Scientist: The target is the stationary phase inducible protein CsiE from Enterobacteriaceae: MMSTLAPPSVLSAPQRRCQVLLTLFLPGQIATTQTFSSLNGVDDATVQEDIIGAGLEIQRYHRLTIATAQNGGYAIEGTPLNQRLCLLQWLRRGLRICPTFIAQHFTPTLKNCS

The starting binder is an antibody Fv: VH: EVKLHQSGAELVNPGASVKISCKAPGYTFKGNEMEWVKQRPGHGLEWIGEIDLGDGSTNYNEKFKDKATFTADTSSNTAYMQLSSLTSDDSAVYYCAKGNLQYWGQGTTVTVSS VL: DIELTQSPSSMYASLGERVTITCKASQDGLSSFNWFQQKPGKSPKTLIYHASKLMDGVPSRFSGSGSGQDYSLIISSLEFEDMGIYYCLQITVPMVTFGGGTKLELK

Here is the predicted structure of the unmutated complex.
């Protein structure tokens, strides 16, 4: 039996924003517009919309911002406590809507959110 | 004052189903997720799972996967939990919660008659 | 699942006494840790989140500490209104588990 059919190639806006936001928490990674367009399979305009949408949510609930770093990538700015609380909330969301992404990238990080 | 309002107590027959509601002040109050917890006298508390009020996605504790079903009505900011195939083990107080278990509803007592 | 073991399961204490309640996790690496109080017939009230942060409106006589597997809730000087049951909980995404509770009664 051949199970070669890939999963659906189109992510929803919530799924894209979840993957964008969680990627910004991955250590040792410079996350650029190209990083997100490759990750999510979307154009740069959609990446900008997703960054804005995710940024508005984390500002509202966690007092965090997504800023452009001097290396040309994006970074989350705000207190370490608020970043940990944000990560907890978005990891729980990611397990609901992006479980494969979470399994591939976040198992060690889940254990160190205390 | 309790900000999450749950439906009233239920007295139900074995084998039946019951549906409990939990209304939040707004669907984004302390984030999008609503969680459910079971408290039996003398048996402590057990996490049942969660639902996202915005997208309807769910995550269940495996222990309750065949017992509980979550739904949501975004327009009324209300989450629902249905418990099926009720037995005496299902008699408990059920709580909804938000904000990673920081804000709790008043509880709904379910009693399964003999 | 991560088991949380609270100690003691119940206790009596006098007004003004320093009270310590402990919670031990079966493994480290918890994503979050909270303490909450439940008075008879009432809904749970969160006291401490993120192991040591006080919820708004919670008296400063309450404090939380710990990391890894070992966590404590401390009431520096017991008041009459502190009677009730105290629970710990932890989140190790996706699962949430609870301690068995500590019933605190005044002498």
């Amino acid at each position: 039996m051949m199970s070669t059919l890939a999963p659906p190639s189109v992510l929803s806006a919530p799924q894209r924003r979840c993957q964008v936001l969680l990627t910004l928490f991955l250590p040792g990674q410079i996350a650029t517009t190209q990083t997100f367009s490759s990750l999510n399979g979307v154009d740069d305009a959609t990446v900008q919309e997703d960054i804005i949408g995710a940024g508005l949510e984390i500002q509202r609930y966690h007092r965090l911002t997504i800023a452009t770093a001097q290396n040309g990538g994006y970074a989350i700015e705000g207190t370490p406590l608020n970043q940990r609380l944000c990560l907890l909330q978005w990891l729980r969301r990611g397990l609901r809507i992006c479980p494969t992404f979470i399994a591939q990238h976040f198992t060690p990080t889940l254990k160190n959110c205390s | 004052e309790v900000k999450l309002h749950q439906s009233g107590a239920e007295l139900v027959n074995p084998g039946a189903s019951v549906k409990i509601s939990c209304k939040a002040p707004g669907y984004t109050f302390k984030g999008n997720e609503m969680e459910w917890v079971k408290q039996r006298p003398g048996h402590g508390l057990e996490w049942i799972g969660e639902i996202d009020l915005g997208d309807g996605s769910t995550n269940y504790n495996e222990k309750f996967k065949d017992k509980a079903t979550f739904t949501a009505d975004t327009s009324s900011n209300t989450a629902y939990m249905q418990l099926s195939s009720l037995t005496s083990d299902d008699s408990a107080v059920y709580y909804c919660a938000k904000g990673n278990l920081q804000y709790w509803g008043q509880g709904t007592t379910v009693t399964v008659s003999s | 699942d991560i088991e949380l073991t609270q100690s003691p399961s119940s206790m009596y204490a006098s007004l003004g006494e320093r009270v310590t309640i402990t919670c031990k996790a079966s493994q480290d690496g918890l994503s979050s840790f909270n303490w909450f109080q439940q008075k008879p017939g009432k809904s749970p009230k969160t006291l401490i989140y993120h192991a040591s942060k006080l919820m708004d409106g919670v008296p400063s006589r309450f404090s939380g500490s710990g990391s890894g597997q070992d966590y404590s809730l401390i009431i520096s000087s017991l008041e009459f209104e502190d009677m009730g049951i105290y629970y710990c909980l932890q989140i190790t995404v996706p699962m949430v588990t609870f301690g068995g509770g500590t019933k605190l009664e005044l002498k």

Where do they meet?

Colleague: All structures and binding effects here come from computation, not measurement. Numbering runs sequentially along each chain, without an antibody scheme. The site is helical and has two characters. Target R92 and R96 form salt bridges with heavy-chain acids, E35, E50 and D52, while target L81, L88, L95 and L110 offer a nonpolar surface to the light chain. To one side, heavy-chain T28 hydrogen-bonds to target R60 and Y61.

Scientist: Each round builds on the best design so far, the parent. What does heavy-chain G31P in CDR-H1 do?

Colleague: Computed binding goes down, so the parent stays. Glycine only grazes target Y61 and Q89. Proline packs against Q89, and heavy-chain K30 settles against Y61, but heavy-chain T28 loses its hydrogen bonds to R60 and Y61. Proline restricts the backbone, so it may be reshaping the loop.

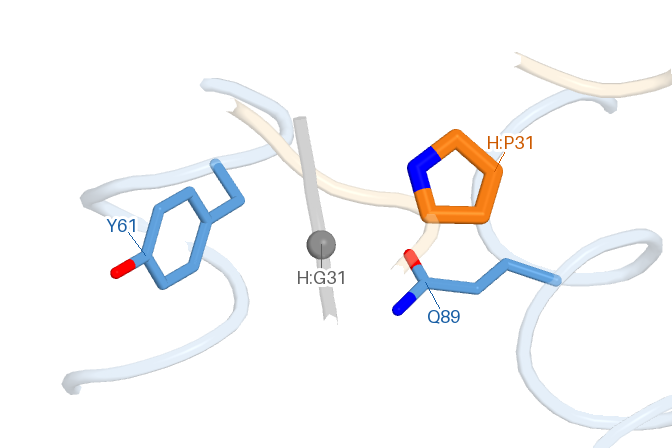
Heavy-chain G31P is shown with the old residue in gray, the new one in orange, and target Y61 and Q89 in blue. Here and below, any dashes link polar atoms that lie close in one sampled model; the text counts only contacts that most of the models share.

Scientist: What about heavy-chain E50W/T58W in CDR-H2?

Colleague: It ranks far lower and is dropped. E50 pairs with both target R92 and R96, whereas T58 only brushes R96. The variant has no reliable pose. Trading a charge partner for a bulky ring is a plausible cause, but the two substitutions are not separated.

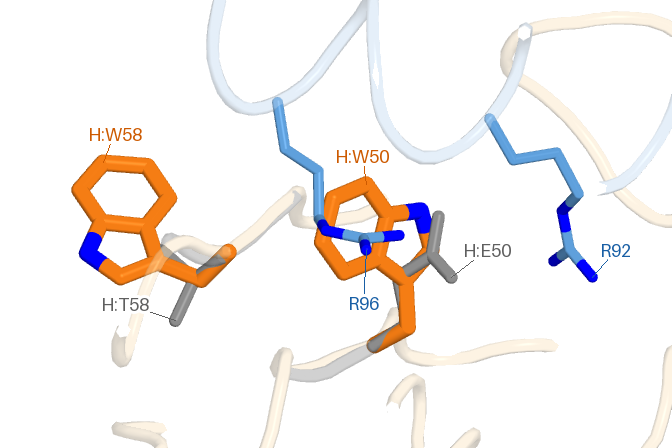
Heavy-chain E50W/T58W is overlaid on the parent's pose beside target R92 and R96.

Scientist: And heavy-chain T28L/T58V, in CDR-H1 and CDR-H2?

Colleague: That is expected to be a weaker binder and is set aside. Both positions lose a hydroxyl, neither new residue holds a steady contact, and the binder sits differently. T28's hydrogen bonds to target R60 and Y61 are gone, though either substitution could be responsible for the decline.

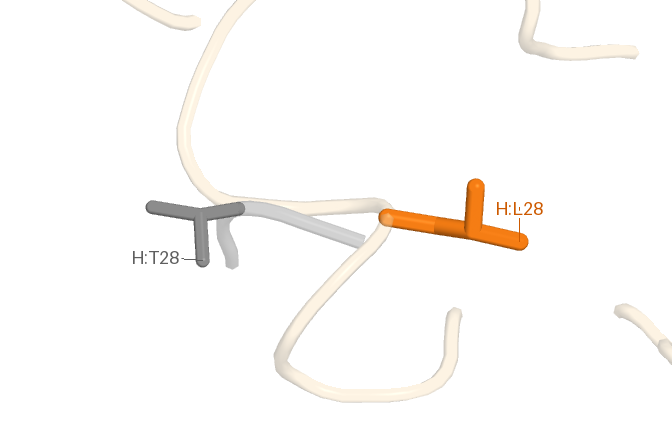
Heavy-chain T28L is shown with the parent overlaid on the new pose and no target residue near enough to draw.

Scientist: How does heavy-chain N32W/D52Q, in those same loops, fare?

Colleague: It is predicted to destabilize the complex greatly. In the parent, which stays, N32 lightly touches target Y61, Q89 and R93, and D52 forms a salt bridge with R96. The variant cannot be placed with confidence. Added bulk, lost charge or both could be at fault.

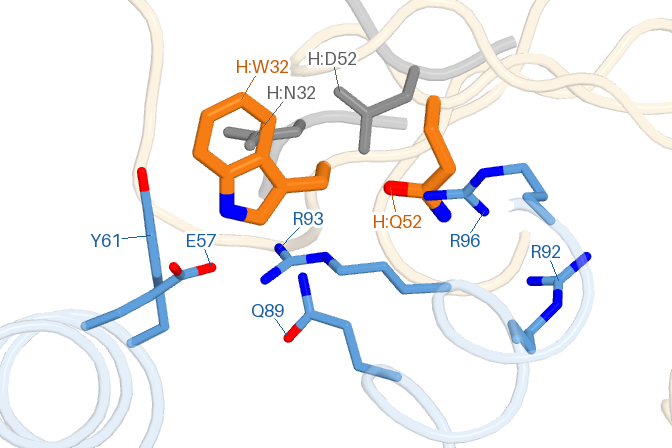
Heavy-chain N32W/D52Q is overlaid on the parent's pose among target E57, Y61, Q89, R92, R93 and R96.

Scientist: What happens with heavy-chain S57I in CDR-H2?

Colleague: Computed binding goes down sharply, so serine stays. It both packs against target R96 and hydrogen-bonds to it. Isoleucine keeps the packing and reaches target I97, but cannot make that bond. Elsewhere, the light-chain P94 backbone gains a hydrogen bond to target R92, and heavy-chain T28 loses one to R60. A small polar group seems to suit R96 better than extra hydrocarbon.

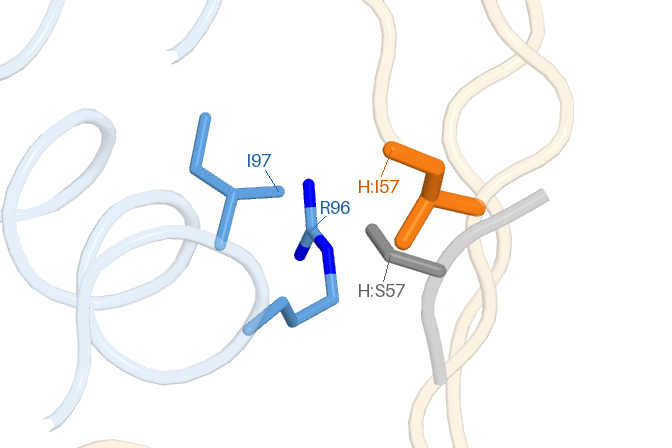
Heavy-chain S57I appears with target R96 and I97.

Scientist: Suppose heavy-chain N32G in CDR-H1 comes with light-chain I91T in CDR-L3?

Colleague: The pair ranks far lower and is not kept. I91 lies against target L88 and R92, while N32 makes only glancing contacts. No dependable pose emerges for the variant. Threonine offers less nonpolar surface and glycine may loosen its loop, but their effects cannot be told apart.

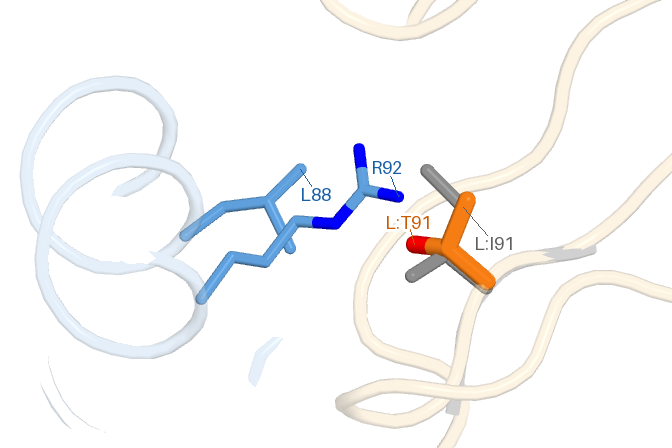
Light-chain I91T is overlaid on the parent's pose near target L88 and R92.

Scientist: And light-chain I91Y alone?

Colleague: A much weaker binder is expected, so isoleucine remains. With no trustworthy pose, I can only infer that tyrosine's long, flat side chain fits poorly where a compact aliphatic one meets target L88 and R92.

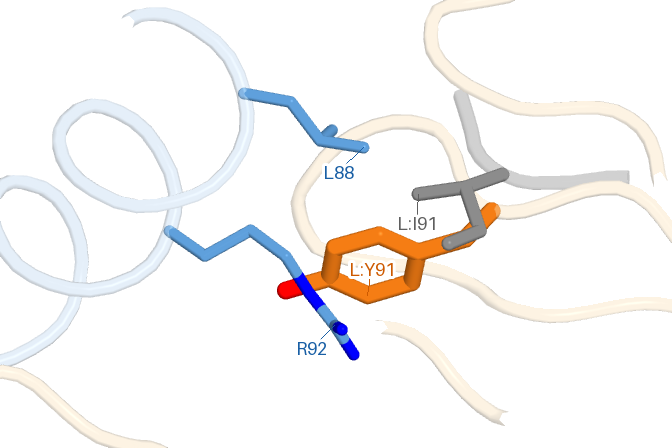
Light-chain I91Y is placed on the parent's pose with target L88 and R92.

Scientist: What does heavy-chain T28R do in CDR-H1?

Colleague: It is predicted to destabilize the complex severely and is discarded. Threonine hydrogen-bonds to target R60 and Y61, whereas the arginine variant has no clear placement. A long, positive side chain might crowd this spot or be repelled by R60.

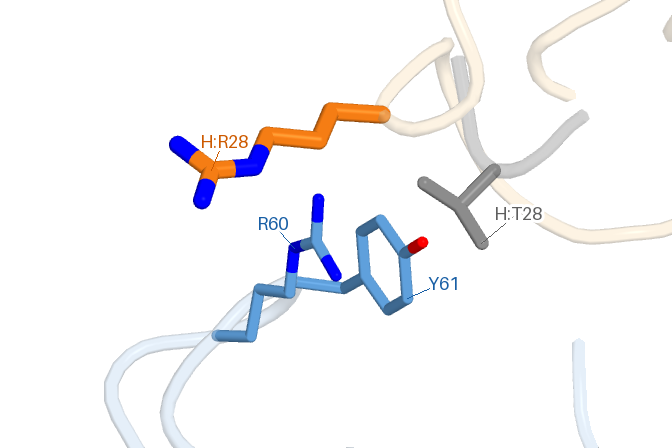
Heavy-chain T28R is overlaid on the parent's pose beside target R60 and Y61.

Scientist: How about heavy-chain D55L in CDR-H2?

Colleague: Computed binding goes far down, and the parent stands. D55 only skims target I97, and the variant's pose is uncertain, so the contacts don't explain the loss. Aspartate may support the loop's shape or help through its polarity.

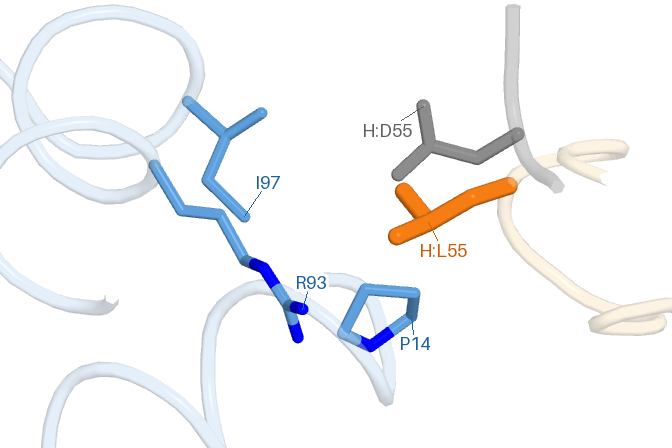
Heavy-chain D55L is shown with target P14, R93 and I97.

Scientist: What comes of light-chain Y49I, in the framework?

Colleague: It ranks lower, so tyrosine is retained. Both side chains make only marginal contact with target L85, which leaves the difference unexplained.

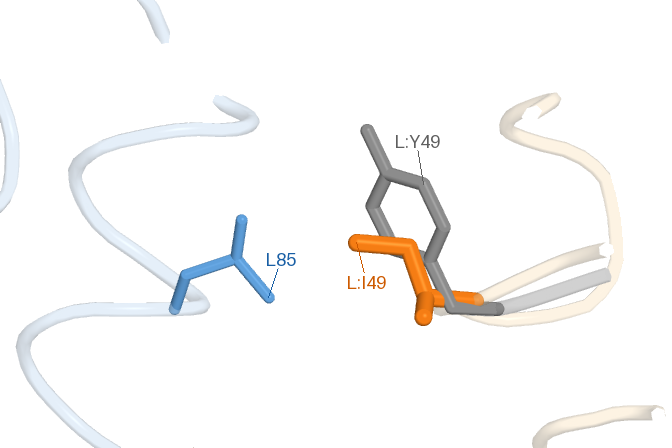
Light-chain Y49I appears beside target L85.

Scientist: And heavy-chain D52Q by itself?

Colleague: This is expected to be a far weaker binder and is not carried forward. Glutamine is polar but longer and neutral, so it cannot reproduce the salt bridge to target R96, and no reliable pose results. That suggests the charge matters. It also shows that D52Q can cause a large drop without N32W.

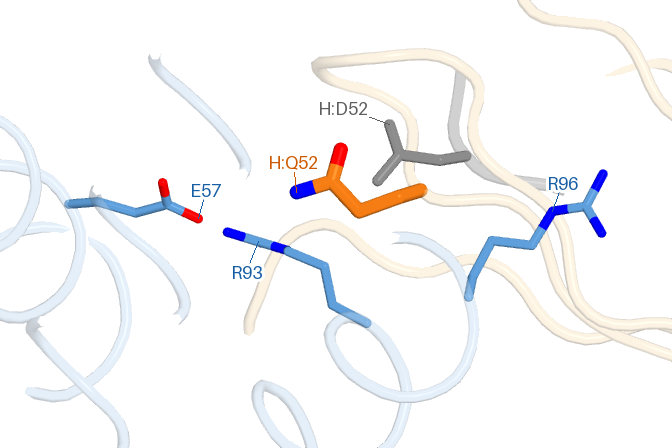
Heavy-chain D52Q is shown with target E57, R93 and R96.

Scientist: What about heavy-chain K30T/G31P in CDR-H1?

Colleague: Computed binding goes up, and this becomes the parent. Both original residues only graze target Y61 and Q89. Now P31 packs against both, while T30 just brushes Y61. Since G31P alone ranks lower, K30T makes the difference alongside proline, though it is not tried by itself. Perhaps the shorter threonine leaves Y61 free to meet the proline ring. Heavy-chain T28 again loses its hydrogen bonds, so a design can rank higher without them.

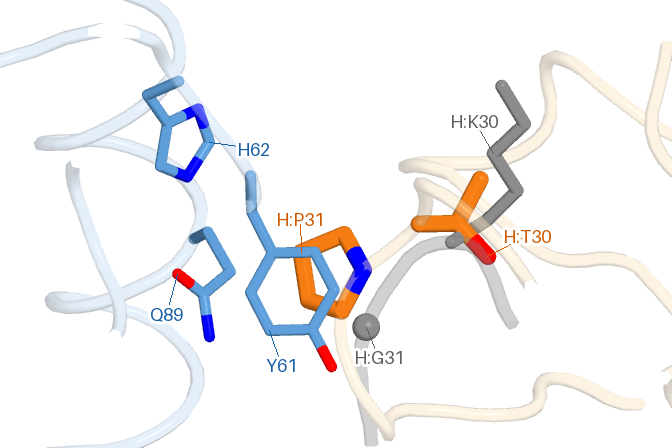
Heavy-chain K30T/G31P appears with target Y61, H62 and Q89.

Scientist: On that parent, how does light-chain I91D fare?

Colleague: It ranks far lower and is rejected, with no convincing pose. An acid near target R92 might look attractive, but isoleucine packs against that arginine and L88, and burying a charge is costly. Together with the tyrosine and threonine variants, this points to a need for medium-sized aliphatic packing.

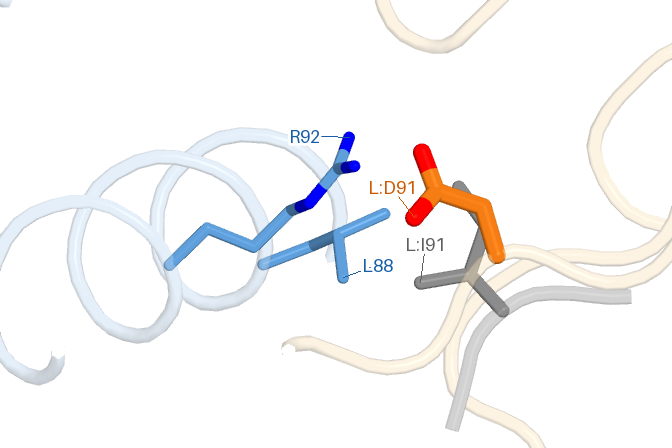
Light-chain I91D is overlaid on the parent's pose by target L88 and R92.

Scientist: And heavy-chain Y27W/E50A, in CDR-H1 and CDR-H2?

Colleague: The pair is predicted to destabilize the complex, so the parent stays. Y27 hardly reaches target R60, whereas tryptophan packs against Y61. Alanine gives up E50's salt bridges to target R92 and R96. Heavy-chain P31 shifts from target Y61 to W90 and R93, and heavy-chain E33 switches its salt bridge from R93 to R92. The missing acid may outweigh the new packing, but neither substitution is isolated.

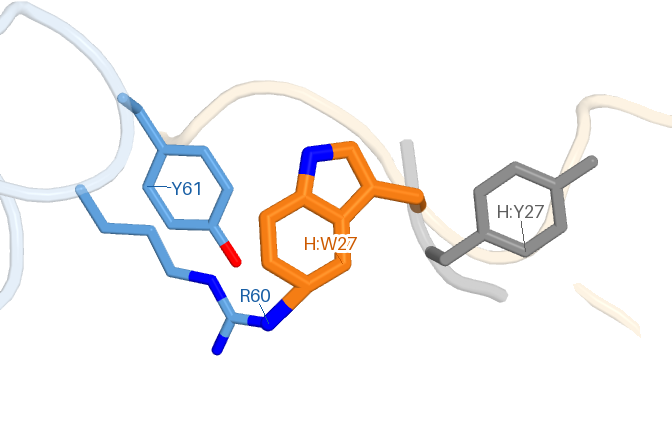
Heavy-chain Y27W is shown with target R60 and Y61.

Scientist: What does light-chain G29M do in CDR-L1?

Colleague: Computed binding goes up greatly, making this the new parent. Glycine has no stable contact, while methionine's flexible side chain rests against target N112. Neighboring light-chain L30 gains packing with target R84 and L87. Heavy-chain N100 gains a hydrogen bond to target Q89 but leaves L88, and heavy-chain E33 and D52 lose salt bridges to R93. The benefit may come from broader CDR-L1 packing as well as from methionine itself.

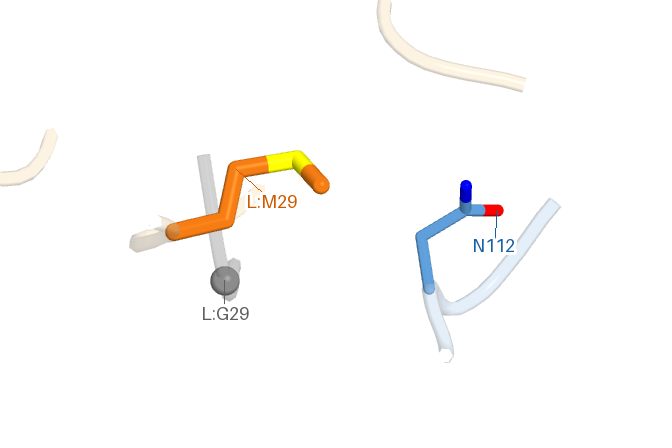
Light-chain G29M appears beside target N112.

Scientist: How about heavy-chain D55N in CDR-H2?

Colleague: It ranks about level, and the parent is kept. Asparagine skims target I97, as aspartate does, and also P14. Heavy-chain E33 gains packing and a salt bridge with target R93, while light-chain M29 loses its packing against N112. Given the leucine result, position 55 seems to need a small polar residue more than a charge.

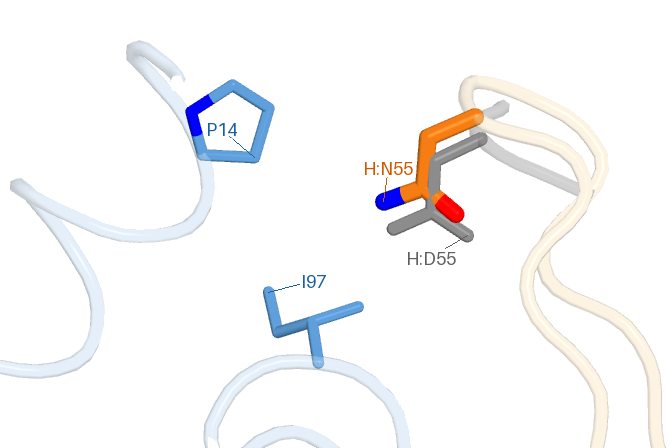
Heavy-chain D55N is shown with target P14 and I97.

Scientist: Which design is best overall?

Colleague: The one carrying heavy-chain K30T/G31P and light-chain G29M. It ranks far higher than the start, and its interface is predicted with confidence: VH: EVKLHQSGAELVNPGASVKISCKAPGYTFTPNEMEWVKQRPGHGLEWIGEIDLGDGSTNYNEKFKDKATFTADTSSNTAYMQLSSLTSDDSAVYYCAKGNLQYWGQGTTVTVSS VL: DIELTQSPSSMYASLGERVTITCKASQDMLSSFNWFQQKPGKSPKTLIYHASKLMDGVPSRFSGSGSGQDYSLIISSLEFEDMGIYYCLQITVPMVTFGGGTKLELK

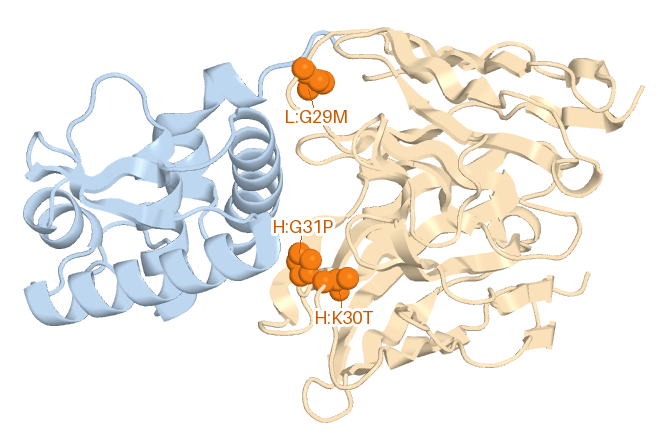
The whole final complex shows the target in pale blue and the binder in pale orange, with orange spheres for heavy-chain K30T/G31P and light-chain G29M.

Scientist: So what does this target want from a binder?

Colleague: The predictions favor acids around target R92 and R96, supplied by heavy-chain E33, E35, E50 and D52, with a small hydrogen-bonding residue at heavy-chain 57. Single substitutions support D52 and S57; the case for the others rests on contacts or paired changes.

Beside that charged center, they favor nonpolar packing: light-chain I91 against target R92, light-chain V93 and P94 against target L95, and light-chain M29 and L30 extending the interface to target N112 and to R84, L87 and L88. Heavy-chain P31 suits target Y61 and Q89 when T30 accompanies it.

They argue against neutralizing heavy-chain D52, putting branched hydrophobic residues at heavy-chain 55 or 57, placing arginine at heavy-chain 28, or making light-chain 91 aromatic or charged. Even a residue with little contact, such as light-chain Y49, is not necessarily free to change.